# Side-chain choices in an antibody against an IDEAL domain protein

An arginine on a loop of the IDEAL domain protein from Bacillaceae offers a binder both a long stem to pack against and a charged tip for hydrogen bonds and salt bridges. The site around it includes a loop phenylalanine, helical aspartates and hydrophobic side chains from strands and a helix.

The target sequence is: MVKILLEYDLLIFQCCFKYTVFKFTNIDKTYYAAVVEMSDRGGEFEIIQSKVLNDLSDAKKYLLELNELNFRSDDIDELNESIHFLEE

The starting binder is an antibody Fv: VH: EVQLVQSGAEVKKPGESLKISCKGSGYDVTKLALGWVRQMPGKGLEWMGMIYWSLDFIYYSEKFKVQVTISADKSISTAYLQWSSLKASDTAMYYCARENKDLPSALDYWGQGTLVTVSS VL: DIVMTQTPLSLSVTPGQPASISCRSSQSLLDSKGYTFLHWYLQKPGQSPQLLIYEASNRFSGVPDRFSGSGSGTDFTLKISRVEAEDVGVYYCMQNIQASRTFGQGTKVEIK

Computed backbone of the complex, before any changes:
Amino acid sequence: MVKILLEYDLLIFQCCFKYTVFKFTNIDKTYYAAVVEMSDRGGEFEIIQSKVLNDLSDAKKYLLELNELNFRSDDIDELNESIHFLEE
Amino acid sequence: EVQLVQSGAEVKKPGESLKISCKGSGYDVTKLALGWVRQMPGKGLEWMGMIYWSLDFIYYSEKFKVQVTISADKSISTAYLQWSSLKASDTAMYYCARENKDLPSALDYWGQGTLVTVSS
Amino acid sequence: DIVMTQTPLSLSVTPGQPASISCRSSQSLLDSKGYTFLHWYLQKPGQSPQLLIYEASNRFSGVPDRFSGSGSGTDFTLKISRVEAEDVGVYYCMQNIQASRTFGQGTKVEIK
């Protein structure tokens, strides 16, 4: 089973950075994938970051740290709030 | 002290390969993007592209996308600009400059430049 | 890509007199959050470029207060209230509202 927990478009530099968090559940385990894609001026999306994680809290931490490293706080406040509020 | 130290001047012939370097110090290089800027003799500044170290993301100016390769080695805080086959028109000064994330892509600190001369 | 046009391309100034450099962009540099993505650089003879003004009007650290920037949208101005000998060089505007950054052609400032 695959569930999308986050779908968010960060619009900066006339680029779209698409953030997606997936939850994967099978019989014996649950894991998460955090994916960041980029499109320049409406072009095709490319995956620029992806990570598979065992816990939702780790997925949140990964994305929050990535945002802090690469973007100005005023540009990411709404995105970071959405990440903080993610629930199963 | 923030510093960007570039490799030394190069004299090359057409058709040769070249890789020049830019080493950052005095800050965490993984936290800020690094761009490359060309200045042809007697001409203005041309932005070539940048690398976002933590994203492993490289964005090229369309003019330079197929002409050069930008890369980095995070373990030694070093970015690279390279050509597989140099042309005489590649003769220029090449600067690296870092982006200030609180001023996105404001290039706040610059390397000393690397002069590349391509002639037969 | 956004075209950045500077005027004049060359300027001779008597020491102690003011100087003014214009930069015009082919598109607005104002984003939806009210930030202006226009920066000014000085390249002194034989040196690397250095940041002077960021976001149209803010002086970078260590830049003397005789430098000021103004403008919004597509029209921007850099002013030097009293030109000194150390201000000689080429001044560039640059936009970064797009990922593909572009510079103006440069304005060479000389002392008469």

All structures are computed, and each change in binding is a model's estimate rather than a measurement. Binder residues are marked VH or VL and numbered sequentially along each chain; unmarked residues belong to the target. Each round compares a variant with the parent, the best design up to that point.

## Round 1: VL Gln98→Tyr

VL Gln98, in CDR-L3, hydrogen-bonds to the target's Gln14 and rests against it. Does tyrosine here make the binder stick better?

No, predicted binding gets worse. The variant cannot be placed reliably on the target, so its contacts are unknown. A rigid ring may be unable to reproduce the pairing of the flexible amides.

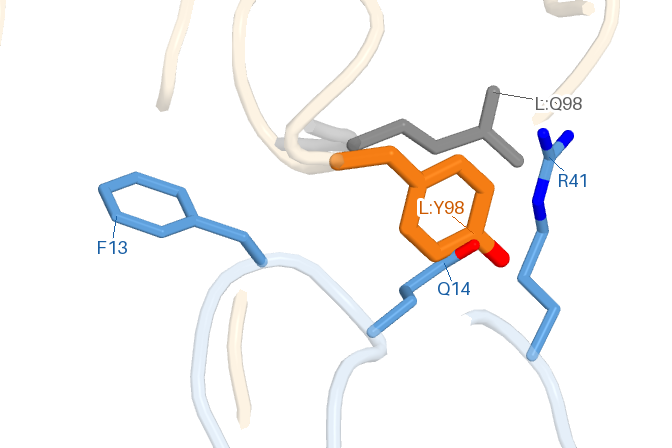
VL Gln98→Tyr is overlaid on the parent's pose near Phe13, Gln14 and Arg41, with the old side chain gray, the new one orange and target residues blue. Only one of the repeated predictions is pictured each time, with dashes for its possible hydrogen bonds; the text goes by what most predictions agree on, which may be fewer bonds.

## Round 2: VH Ser54→His + VL Lys33→Tyr

VH Ser54 touches Leu69, hydrogen-bonds to Asn70 and bonds through its backbone to Gln49. VL Lys33 forms a salt bridge with Asp75 and a hydrogen bond to the Asp74 backbone. What verdict describes the predicted effect of these substitutions?

Decline. The model settles on no dependable pose. Crowding by histidine or loss of the positive charge could be responsible, but the pair does not separate them.

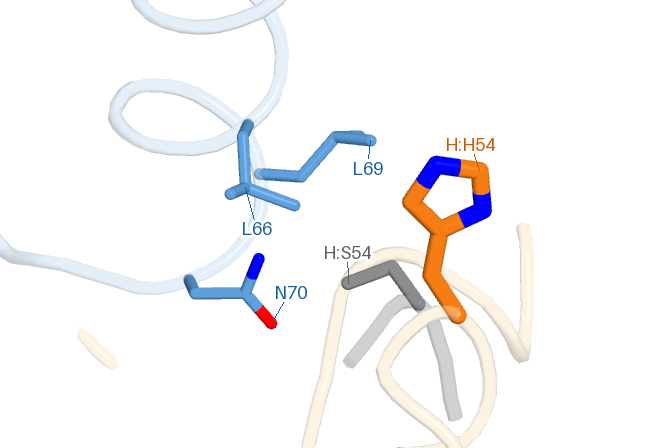
VH Ser54→His is overlaid on the parent's pose beside Leu66, Leu69 and Asn70.

## Round 3: VH Leu55→His + VL Phe37→Trp

VH Leu55 nestles against Gln49, Leu66 and Asn70, with a backbone hydrogen bond to Gln49. VL Phe37 only grazes Phe13 and Arg72. How does this pair of substitutions rate?

Most likely harmful to binding, by the prediction. No trustworthy pose emerges. Histidine brings polarity to a packing position and tryptophan adds bulk, and either might be unwelcome.

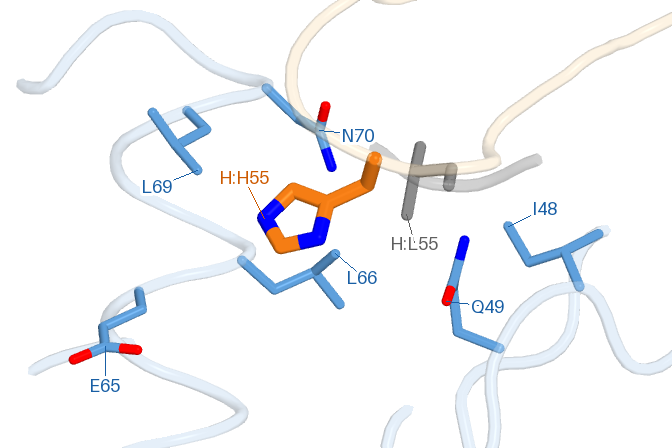
VH Leu55→His is shown with nearby target residues, including Ile48, Gln49, Leu66 and Asn70.

## Round 4: VH Pro104→Gln + VL Tyr35→Arg

VH Pro104 lies against Phe13 and Arg72, while VL Tyr35 leans on Arg72 and hydrogen-bonds to Asp74. Is this variant predicted to improve on the parent?

No, it is a step backward, and its placement is uncertain. A new positive charge beside Arg72 could be repelled, although the glutamine may also contribute.

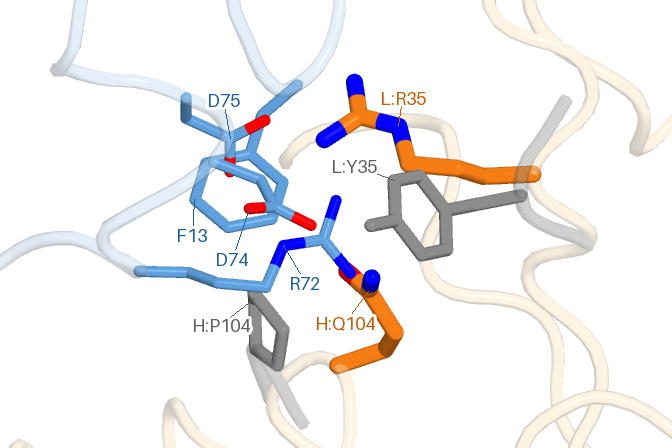
VH Pro104→Gln + VL Tyr35→Arg is overlaid on the parent's pose with Phe13, Arg72, Asp74 and Asp75.

## Round 5: VL Phe37→Trp

VL Phe37, in CDR-L1 at the fringe of Phe13 and Arg72, now changes alone. What does tryptophan do to affinity?

It lowers predicted affinity, again without a reliable pose. The larger ring may not fit here. Since this substitution is enough to cause a decline, round 3 cannot tell us what VH Leu55→His does by itself.

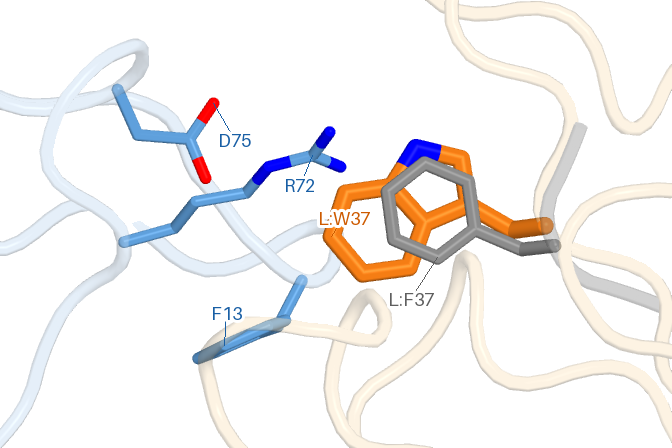
VL Phe37→Trp is shown with Phe13, Arg72 and Asp75.

## Round 6: VH Asp28→Asn

VH Asp28, in CDR-H1, has no lasting contact with the target. Does swapping its acid for a neutral amide give a weaker or stronger partner?

Stronger, it appears from the model, and the variant becomes the parent. Asparagine makes no consistent contact either, so contacts do not explain the gain. Removing a negative charge might ease long-range repulsion from this acidic target.

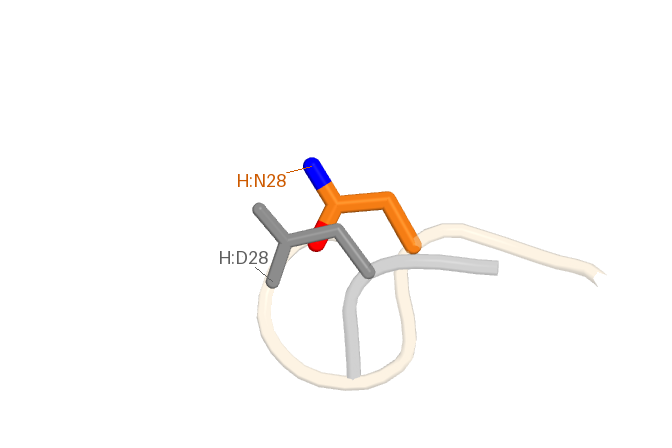
VH Asp28→Asn is shown with no target residue close enough to draw.

## Round 7: VL Asn96→Ala

VL Asn96, in CDR-L3, just brushes Phe13. Does alanine help the binder hold on?

Yes, predicted binding improves, and the substitution is kept. Alanine also only brushes Phe13, but VL Arg101 now packs against that ring and VL Gln98 against Arg41. A smaller side chain may let its loop neighbours settle closer to the target.

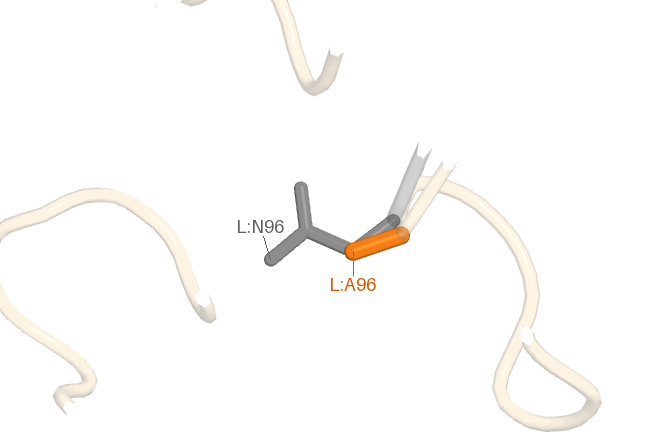
VL Asn96→Ala is shown with no target residue within drawing distance.

## Round 8: VL Asp31→Ser

VL Asp31, in CDR-L1, forms a salt bridge with Arg72 but also sits near the like charge of Asp75. What does serine mean for predicted binding?

Decline. Serine holds no steady contact, and VL Gln98 loses its packing against Arg41. The salt bridge seems to be worth more than any relief from repulsion, and the aspartate stays.

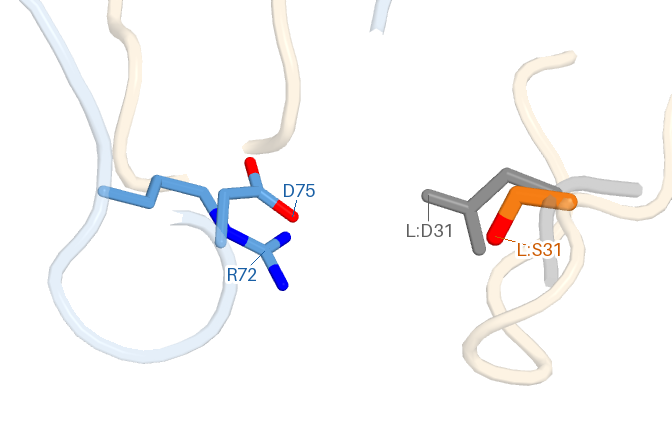
VL Asp31→Ser is shown with Arg72 and Asp75.

## Round 9: VH Lys101→Phe

VH Lys101, in CDR-H3, hydrogen-bonds to the Glu68 backbone and lies along Phe71. How does phenylalanine rate as its replacement?

Very harmful, most likely: predicted binding falls far below the parent's, and no convincing pose is found. Lysine combines a flexible stem with a tip that donates hydrogen bonds, a combination that a stiff, nonpolar ring probably cannot replace.

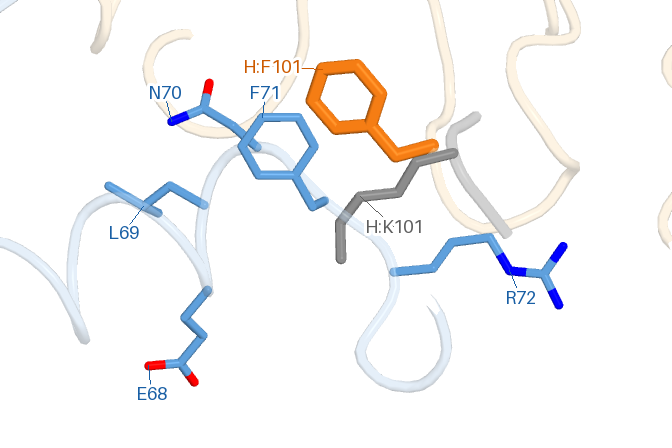
VH Lys101→Phe is shown with the target stretch from Glu68 to Arg72.

## Round 10: VH Pro104→Ser

In the current parent, VH Pro104 of CDR-H3 makes only glancing contact with Arg72. Is serine predicted to be an improvement?

Yes, and it is carried forward. Serine hydrogen-bonds to Arg72. Elsewhere, VH Leu55 reaches Phe71 and VH Asp56 bonds to Gln49, while VH Lys101 loses its bond to the Glu68 backbone. A small hydroxyl group and a freer backbone may both help. Glutamine, tried here only in round 4's pair, is also polar but longer.

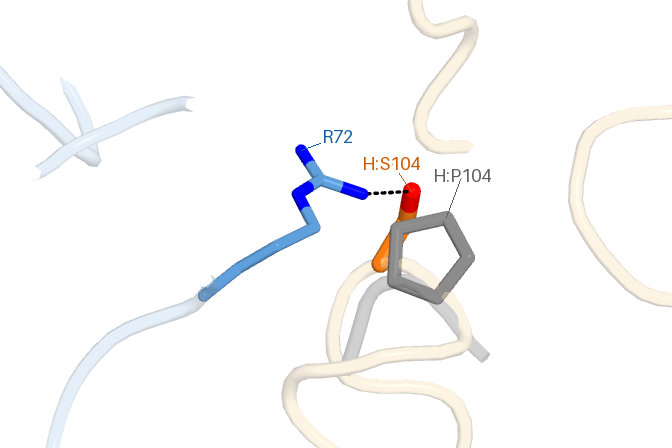
VH Pro104→Ser is shown with Arg72.

## Round 11: VH Thr30→Leu + VH Ser105→Ala

VH Thr30, in CDR-H1, skims Leu69 and Asn70, and VH Ser105, in CDR-H3, scarcely meets Phe13. What do these more hydrophobic replacements do to affinity?

They raise predicted affinity, and both enter the parent. The leucine remains marginal, but VH Ala105 and VL Phe37 now pack against Phe13, while VH Lys101 loses its packing against Arg72. A less polar setting plausibly suits the Phe13 ring, though neither substitution can be credited alone.

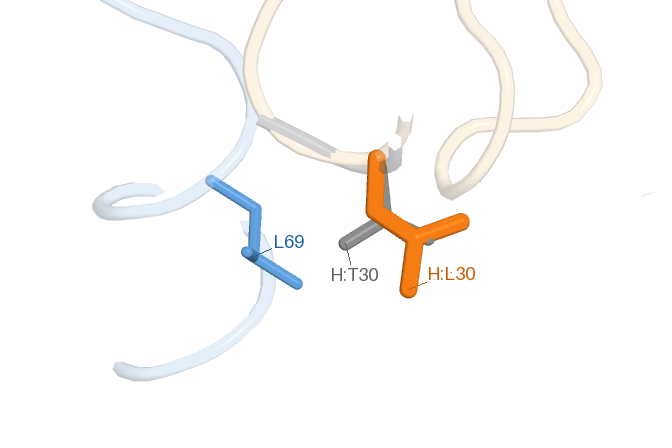
VH Thr30→Leu is shown with Leu69.

## Round 12: VH Phe57→Asn

VH Phe57, in CDR-H2, covers Phe17, Met38 and Ile48 on the target's strands. Is the asparagine variant a weaker or stronger partner?

Far weaker, the prediction suggests. Asparagine hardly reaches Met38 and Ile48 and misses Phe17. VH Tyr52 also loses its packing against Asn70, and Arg41 loses both a hydrogen bond with VH Tyr59 and packing with VL Gln98. A short polar group probably leaves the hydrophobic patch uncovered and loosens the surrounding contacts.

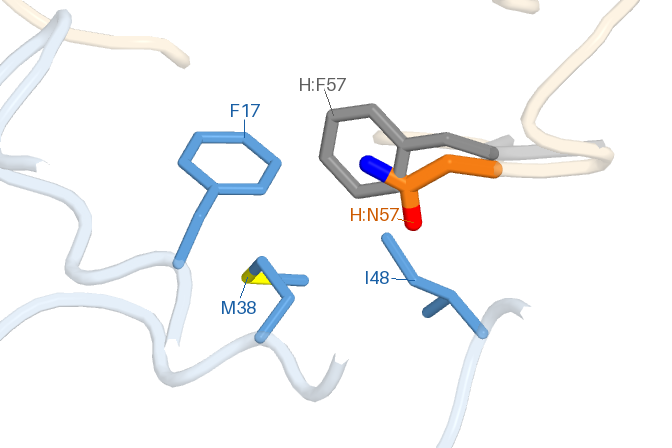
VH Phe57→Asn is shown with Phe17, Met38 and Ile48.

## Round 13: VL Ala96→Phe

VL Ala96 has only faint contact with Phe13. Does an aromatic ring here make the binder stick better?

No, predicted binding becomes much worse. The new ring still only grazes Phe13, and VH Ala105 no longer packs there. Arg72 trades its salt bridge with VL Asp31 for one with VL Glu55, and VL Gln98 loses its packing against Arg41. Together with round 7, this suggests that bulk here displaces useful neighbours.

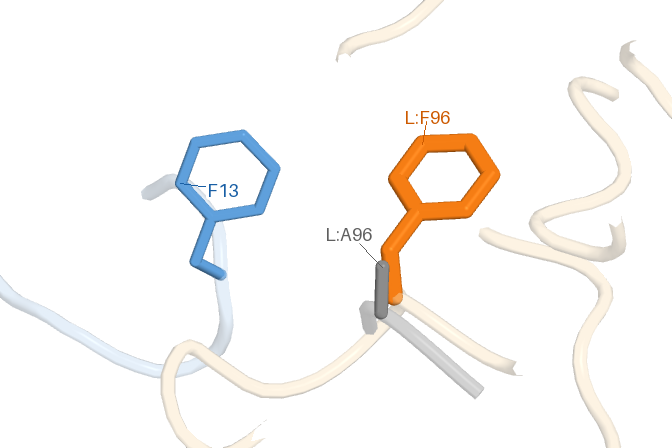
VL Ala96→Phe is shown with Phe13.

## Round 14: VH Asp56→Leu

VH Asp56, in CDR-H2, hydrogen-bonds to Gln49. What verdict captures the predicted effect of leucine on binding?

Negligible. Leucine gives up the bond and only brushes Gln49, while VL Lys33 gains a hydrogen bond to the Asp74 backbone. The lost bond may be dispensable or offset by the new one. The parent is unchanged.

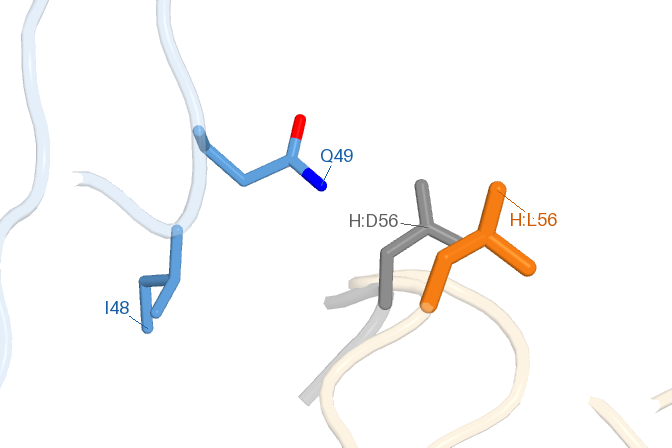
VH Asp56→Leu is shown with Ile48 and Gln49.

## Round 15: VL Lys33→Arg

In this parent, VL Lys33 of CDR-L1 only just reaches Asp74 and Asp75. How does arginine rate here?

Most likely neutral for predicted binding, so lysine stays. Arginine packs against both aspartates, hydrogen-bonds to their backbones and forms a salt bridge with Asp75. These contacts do not explain the flat result; the cost of shedding water and fixing a long side chain may cancel them.

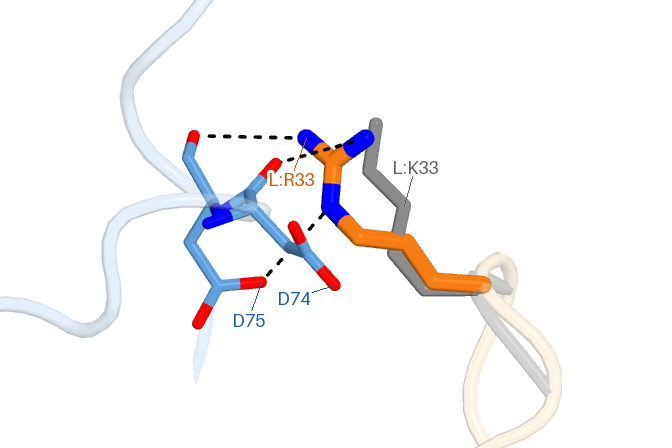
VL Lys33→Arg is shown with Asp74 and Asp75.

## Round 16: VH Leu32→Tyr

VH Leu32, in CDR-H1, lightly touches Leu69. Is the tyrosine variant predicted to improve on the parent?

Yes, it is an improvement and is kept. Tyrosine has no persistent contact with the target, so the contacts leave the gain unexplained. An effect on the shape of the loop is possible.

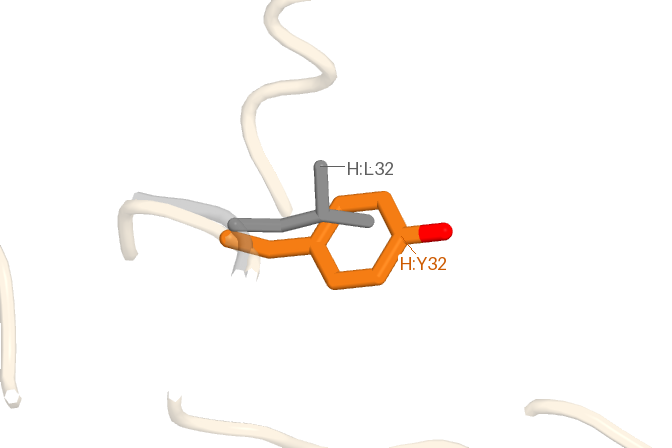
VH Leu32→Tyr is shown with no target residue near enough to include.

## What this target wants from a binder

The best design carries VH Asp28→Asn + VH Thr30→Leu + VH Leu32→Tyr + VH Pro104→Ser + VH Ser105→Ala + VL Asn96→Ala. It is predicted to bind far better than the start, with a confidently modelled interface.

Its sequence is: VH: EVQLVQSGAEVKKPGESLKISCKGSGYNVLKYALGWVRQMPGKGLEWMGMIYWSLDFIYYSEKFKVQVTISADKSISTAYLQWSSLKASDTAMYYCARENKDLSAALDYWGQGTLVTVSS VL: DIVMTQTPLSLSVTPGQPASISCRSSQSLLDSKGYTFLHWYLQKPGQSPQLLIYEASNRFSGVPDRFSGSGSGTDFTLKISRVEAEDVGVYYCMQAIQASRTFGQGTKVEIK

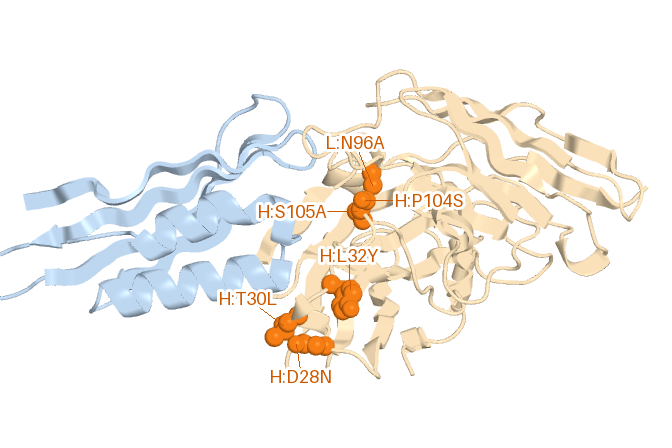
The whole complex shows the target in pale blue and the binder in pale orange, with side chains that differ from the start as orange spheres.

The predictions favor a large hydrophobic side chain at VH 57, over Phe17, Met38 and Ile48, and a long, flexible hydrogen-bond donor at VH 101, where lysine now bonds to the Leu69 backbone and lies along Asn70, Phe71 and Arg72. Around Arg72 they favor an acid at VL 31 and a small polar residue at VH 104. Phe13 is best served by a small residue at VL 96, with VH Ala105, VL Phe37 and VL Arg101 against it and VL Ala99 bonding backbone to backbone. The amide of VL Gln98 engages Gln14 and Arg41.

VH Ser54, VH Leu55, VH Tyr59 and VL Tyr35 also carry modelled contacts, though none is tested alone. VH Asn28 and VH Tyr32 are favored without steady contact, whereas the extra contacts of VL Arg33 bring no predicted gain.

The predictions argue most strongly against phenylalanine at VL 96 or VH 101 and a short polar residue at VH 57. They also disfavor larger rings at VL 37, tyrosine at VL 98 and loss of the negative charge at VL 31.